The target was a DUF2796 domain-containing protein.

Target sequence: MSLRAKTCFFLAGAAIASAGPAFASDNPGAHQHGHAELQLAIEGEQIDLLFTSPAYNLLGFEHRARSDDQKALVNDVTNWLGQTPLANTSEGGCTVMNAVVHHQAGGDDHGHSHGHDHDHPDESSHSDFEVTQTLSCPGLSSSQALATPITTRFSGIEHLGVQWVWPEGQGSARLGHGQSTFELRSR

Starting minibinder sequence: MIFVFHEGFIVGAISEERAERYFKFIKKIMNFSDEEMEEFKRKIREAAKKGYPYIEVNGRRFDLRYR

Predicted structure:
Amino acid sequence: MSLRAKTCFFLAGAAIASAGPAFASDNPGAHQHGHAELQLAIEGEQIDLLFTSPAYNLLGFEHRARSDDQKALVNDVTNWLGQTPLANTSEGGCTVMNAVVHHQAGGDDHGHSHGHDHDHPDESSHSDFEVTQTLSCPGLSSSQALATPITTRFSGIEHLGVQWVWPEGQGSARLGHGQSTFELRSR
Amino acid sequence: MIFVFHEGFIVGAISEERAERYFKFIKKIMNFSDEEMEEFKRKIREAAKKGYPYIEVNGRRFDLRYR
Repeated sequence: MSLRAKTCFFLAGAAIASAGPAFASDNPGAHQHGHAELQLAIEGEQIDLLFTSPAYNLLGFEHRARSDDQKALVNDVTNWLGQTPLANTSEGGCTVMNAVVHHQAGGDDHGHSHGHDHDHPDESSHSDFEVTQTLSCPGLSSSQALATPITTRFSGIEHLGVQWVWPEGQGSARLGHGQSTFELRSR
Repeated sequence: MIFVFHEGFIVGAISEERAERYFKFIKKIMNFSDEEMEEFKRKIREAAKKGYPYIEVNGRRFDLRYR
């Protein structure tokens, strides 16, 4: 037994990746460009889903839309998120029964009141989309896989984390750019 | 609607219309006893009224996202 083996055993204090609560709100995890989350609850022929993403992934900016082109893009993305099933069966039969699109826009200095030279403490330098949908999906109970249009619609999403809960338990997948399908059954 | 998470993973989505179906999933996934499941239901109902960001049942934390 080596004399020095004992002294190495107290190095274990650095085994924890620190995720400081100072950066976390009660909101979904890290605000990371290129990363988005899709979370599904699946039962019968219905899906209840939550999609969250930094606005940058969908828009290419995080500030409040200023130009007409930026305003049009926000409208287009918002309408698409509200009207397009974010998960679907291979047959494409899902319909949106209810959708809510929340867009927390970033701050904007251009709307100043006259005569102020104050700093504008933009506590929200980040902007996010949070989307909920309830989908009706004929044939869902016999489906082995689902598809999402998210990764093909938004080139700014490099990784989509997918999680689901369904009658057989839980599952997860990670979709890269251009990957649109995931299998529900894990092992 | 309340999306329910345990350790970062979705375990259910609770609404008045579908709550009993998802309670069955949560009981199965968490391996709750009947007592633990009744405590969970009680705490979820209170959280829905008060807007609590999480509940705890027998030392296990469930994070809640309100729609």

None of these binders was made or tested; all structures and binding effects are computed predictions.

The first mutant, I10E, replaced a binder strand residue that lay against target Gln39, Gln163, Trp164 and Val165 and formed backbone hydrogen bonds with Gln163 and Gln170. With I10E, the binder was predicted to hold the target far less firmly. No reliable pose emerged, probably because burying a charge in this patch was costly.

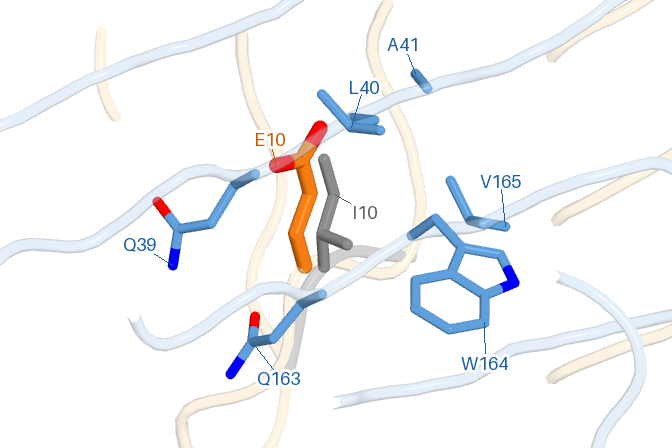
I10E near target Gln39, Gln163, Trp164 and Val165, with the old side chain gray, the new one orange and target residues blue. Each close-up shows one of several predicted models, with close polar atoms joined by dashes; the discussion ignores those that don't recur across predictions.

I29Q changed a residue in the binder's first helix that touched target Gly169 and Gln170. For this binder, I29Q was predicted to be binding-neutral. Gln29 only grazed those residues, suggesting that the contact contributed little. The parent sequence kept Ile29.

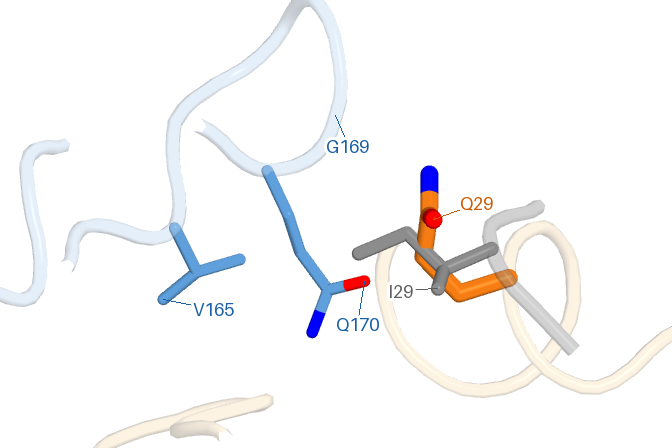
I29Q near target Val165, Gly169 and Gln170.

I10T returned to the isoleucine resting on target Gln39 and Gln163 through Val165. With I10T, the modelled binder gripped the target far worse and had no dependable pose. Threonine retains the branching that suits a strand, so the missing feature was probably nonpolar bulk.

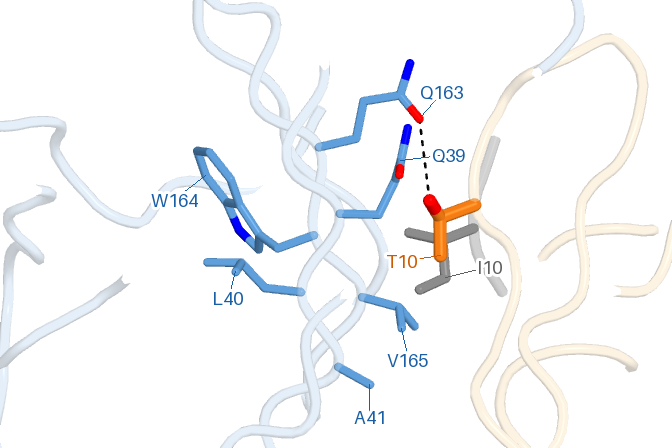
I10T near target Gln39, Gln163, Trp164 and Val165.

R18Y replaced a binder loop arginine that hydrogen-bonded to the backbone of target Glu43, touched Gln46 and formed a salt bridge with Asp48. Essentially no effect on affinity was expected. Tyr18 kept only the Gln46 contact, so the polar interactions appeared dispensable. Arg18 stayed.

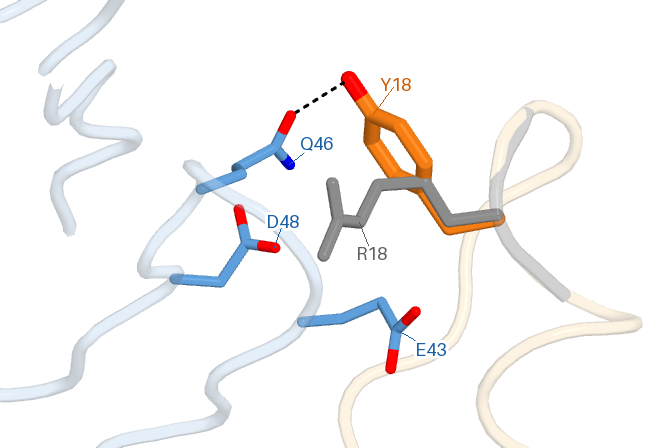
R18Y near target Glu43, Gln46 and Asp48.

F3W enlarged a ring on the binder's first strand that sat against target Asp48, Leu49 and Leu50. With F3W, the binder was predicted to hold the target more firmly. Trp3 kept those contacts and reached Gln39. The pose shifted, bringing binder Ile29 onto target Val165 and taking binder Arg67 off target Thr132. The broader ring may have covered the target's strands better. This mutant became the parent sequence.

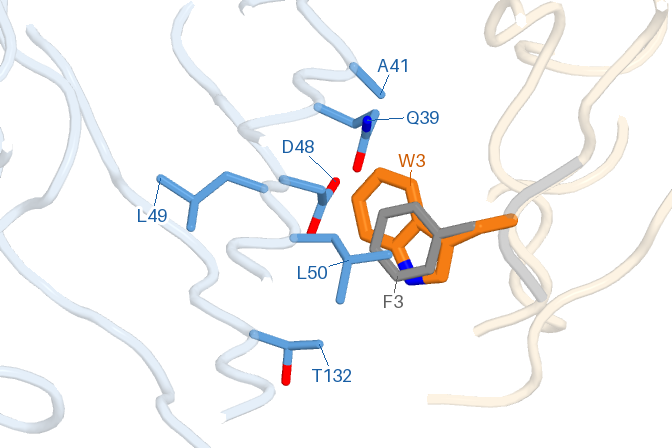
F3W near target Gln39, Asp48, Leu49 and Leu50.

R61N altered a residue on the binder's fourth strand that had no consistent target contact. The mutation was computed to be binding-neutral. The pose moved, but Asn61 also found no lasting partner, which fitted a position outside the interface. It was not adopted.

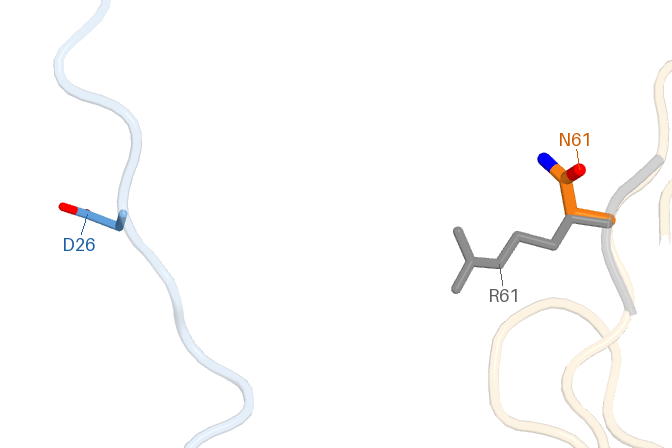
R61N with target Asp26.

I2Y changed the residue preceding binder Trp3, an isoleucine without any stable target contact. With I2Y, the predicted grip was far worse. Tyr2 did not engage the target either, but the pose shifted: binder Trp3 and Ile10 lost target Gln39, and binder Arg67 lost target Leu50. The bulky ring may have disturbed the binder's own packing, although the contacts did not establish this.

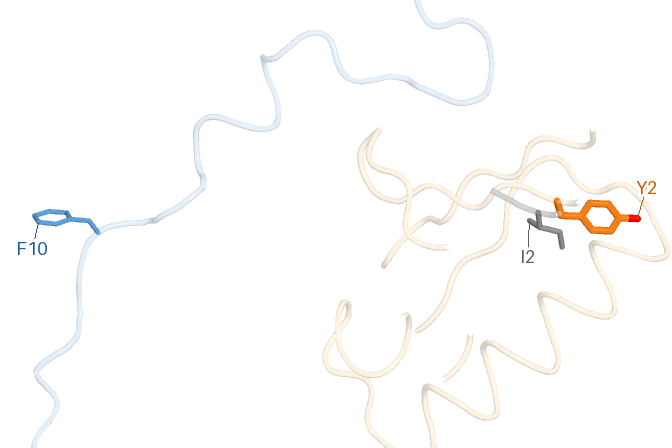
I2Y with target Phe10.

R21L replaced an arginine in the binder's first helix that leaned on target Glu43 and formed a salt bridge with it. No appreciable effect on affinity was expected. Leu21 still touched Glu43, and in the shifted pose binder Phe25 gained target Val165. Added packing may have offset the lost charge pair. The parent sequence was unchanged.

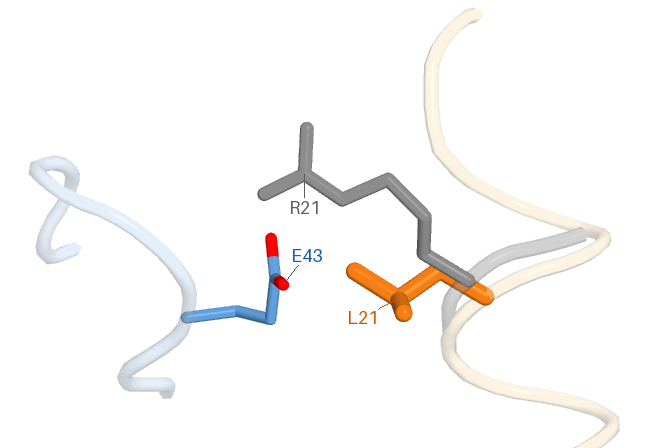
R21L beside target Glu43.

K50L changed a lysine in the binder's second helix that made no persistent target contact. With K50L, the modelled binder held the target about as firmly. Despite a change in pose, Leu50 remained off the interface, which likely explained the result. Lys50 was retained.

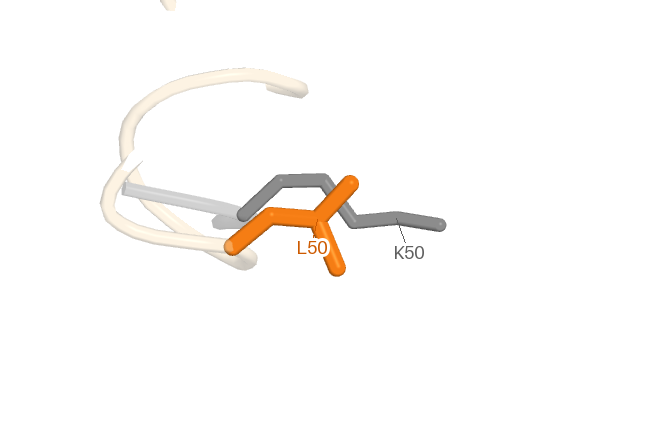
K50L, with no target residue close enough to draw.

E17K reversed the charge of a binder loop residue with no regular partner on the target. For this binder, E17K was predicted to be binding-neutral and was not kept. Lys17 gained no partner. The pose moved and binder Trp3 lost target Gln39, suggesting that this contact was not essential.

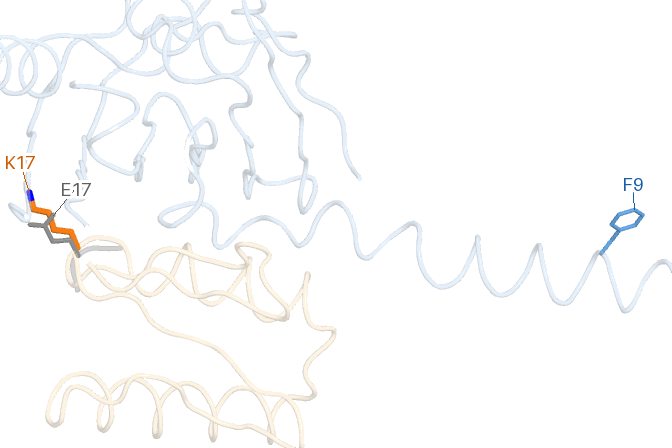
E17K with target Phe9.

R67Y replaced the binder's terminal arginine, which in the parent sequence touched target Leu50 and formed a salt bridge with Glu130. With R67Y, the computed grip was about the same. Tyr67 lay against Leu50, Glu130 and Thr132, while binder Ile29 left target Val165 as the pose shifted. Ring packing plausibly compensated for the salt bridge. Arg67 stayed.

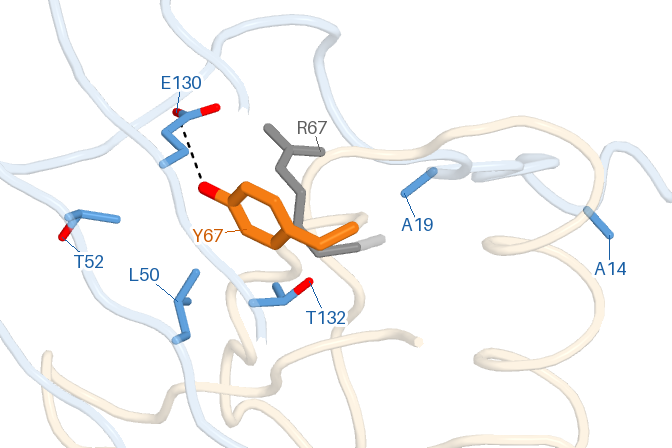
R67Y near target Leu50, Glu130 and Thr132.

R67E put an acid in place of the same arginine beside target Leu50 and Glu130. The predicted effect on affinity was strongly detrimental. Glu67 instead touched and hydrogen-bonded to Thr132. The binder settled differently, gaining contacts through Trp3, Tyr22 and Arg65, but its Trp3 lost target Gln39 and its Gly8 lost a backbone hydrogen bond to target Gln163. Since uncharged tyrosine was tolerated, repulsion from Glu130 seemed a likelier cause than the missing salt bridge.

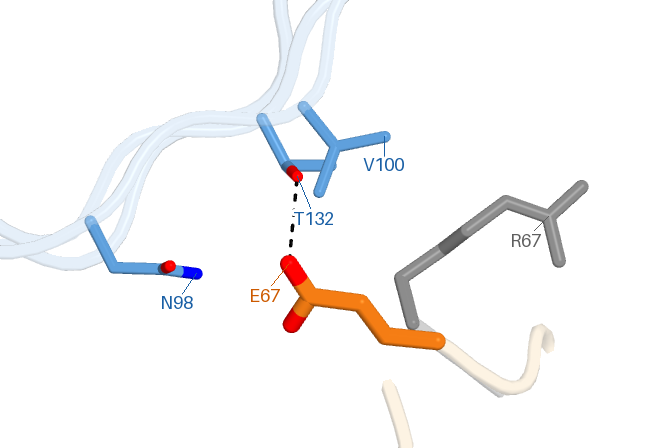
R67E near target Asn98, Val100 and Thr132.

I10T was tried again, now with Trp3 in the parent sequence, where Ile10 still rested on target Gln39 and Gln163 through Val165. The binder was predicted to hold the target far less firmly. Thr10 kept both backbone hydrogen bonds but lost Val165, while binder Trp3 reached target Leu40 and Ala41 in an altered pose. As with the earlier mutations here, lost hydrophobic packing was the likely cost.

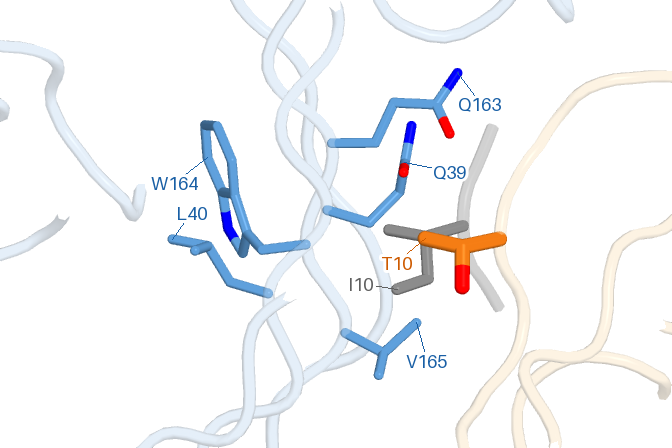
I10T near target Gln39, Leu40, Gln163, Trp164 and Val165.

G8Q added a side chain to the binder loop glycine whose backbone hydrogen-bonded to target Gln163. G8Q was predicted to hinder binding severely, and the binder could not be placed reliably. The loop may have needed a backbone conformation favored by glycine, or lacked room for glutamine.

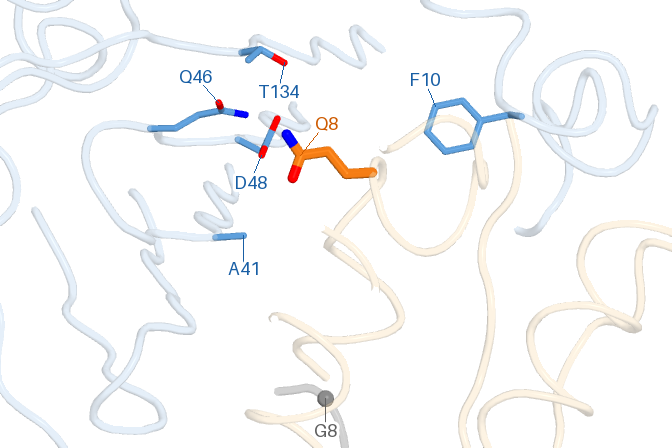
G8Q overlaid on the parent's pose, near target Ala41, Gln46 and Asp48.

R21K exchanged the arginine paired with target Glu43 for another basic residue. With R21K, the modelled binder gripped the target better. Lys21 kept the packing and the salt bridge. As the pose shifted, binder Arg18 and Tyr22 gained hydrogen bonds to the backbone of target Glu43 and Ile42, respectively, and Tyr22 also met Glu43. Binder Trp3 lost target Gln39, binder Arg18 lost its salt bridge to target Asp48, and binder Lys28 lost a hydrogen bond to target Pro167. Because leucine had been neutral here, charge alone seemed insufficient; the slimmer lysine may have let its neighbors seat better. This mutant became the parent sequence.

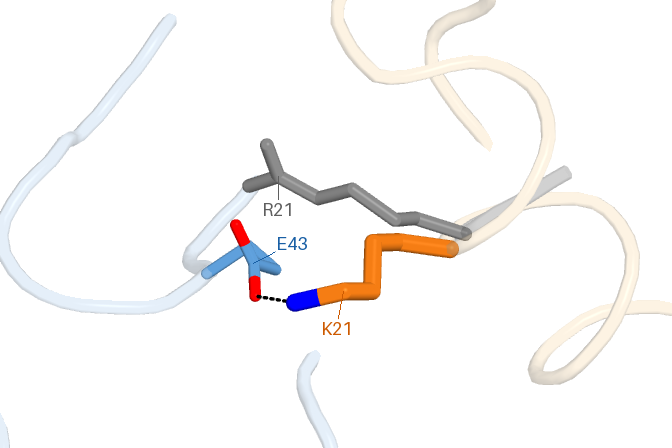
R21K beside target Glu43.

Y66M replaced a tyrosine on the binder's fourth strand that had no sustained target contact. No real effect on affinity was expected. Met66 was equally unengaged, suggesting that the ring was not needed for the interface. Tyr66 stayed.

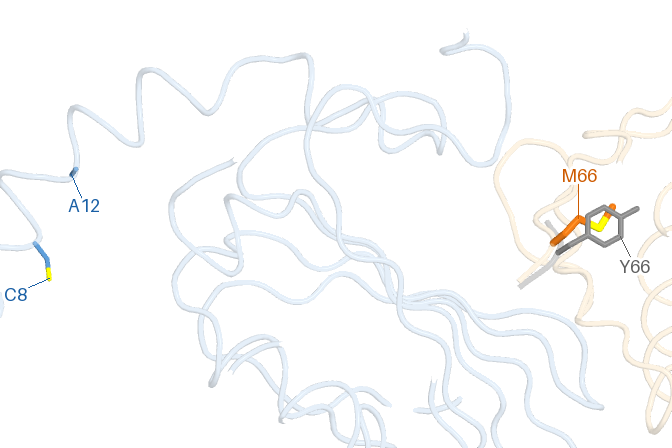
Y66M with target Cys8 and Ala12.

The best design carried F3W/R21K. It was predicted to bind far better than the starting design, with a confidently modelled interface.

Final sequence: MIWVFHEGFIVGAISEERAEKYFKFIKKIMNFSDEEMEEFKRKIREAAKKGYPYIEVNGRRFDLRYR

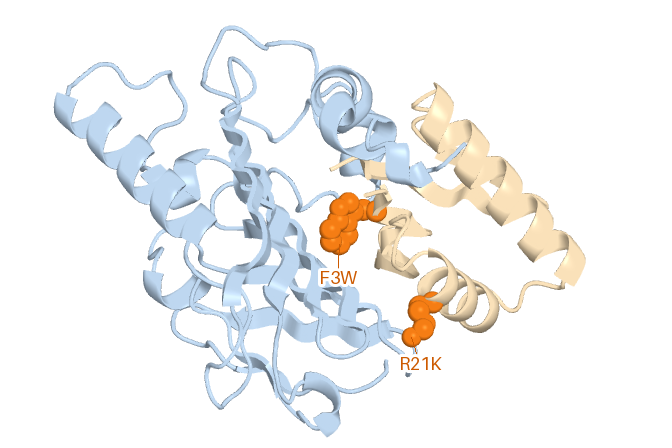
The final complex, with the target pale blue, the binder pale orange and the F3W/R21K side chains as orange spheres.

Overall, the predictions favored nonpolar side chains on the target's strands, supported by backbone hydrogen bonds. At binder position 10 they favored isoleucine against target Gln39 and Gln163 through Val165, with glycine at position 8. At position 3 they preferred tryptophan to phenylalanine over target Asp48 through Leu50. Lysine did best at position 21, facing target Glu43. Binder Phe5, Phe9, Tyr22 and Phe25 also lined the interface but were never varied.

The predictions disfavored polar or acidic replacements for Ile10, glutamine at position 8, an acid at position 67 near target Glu130, and tyrosine at position 2, even though that position made no steady contact. Individual salt bridges from binder positions 18, 21 and 67 appeared replaceable, and the mutations at 17, 29, 50, 61 and 66 offered no predicted gain.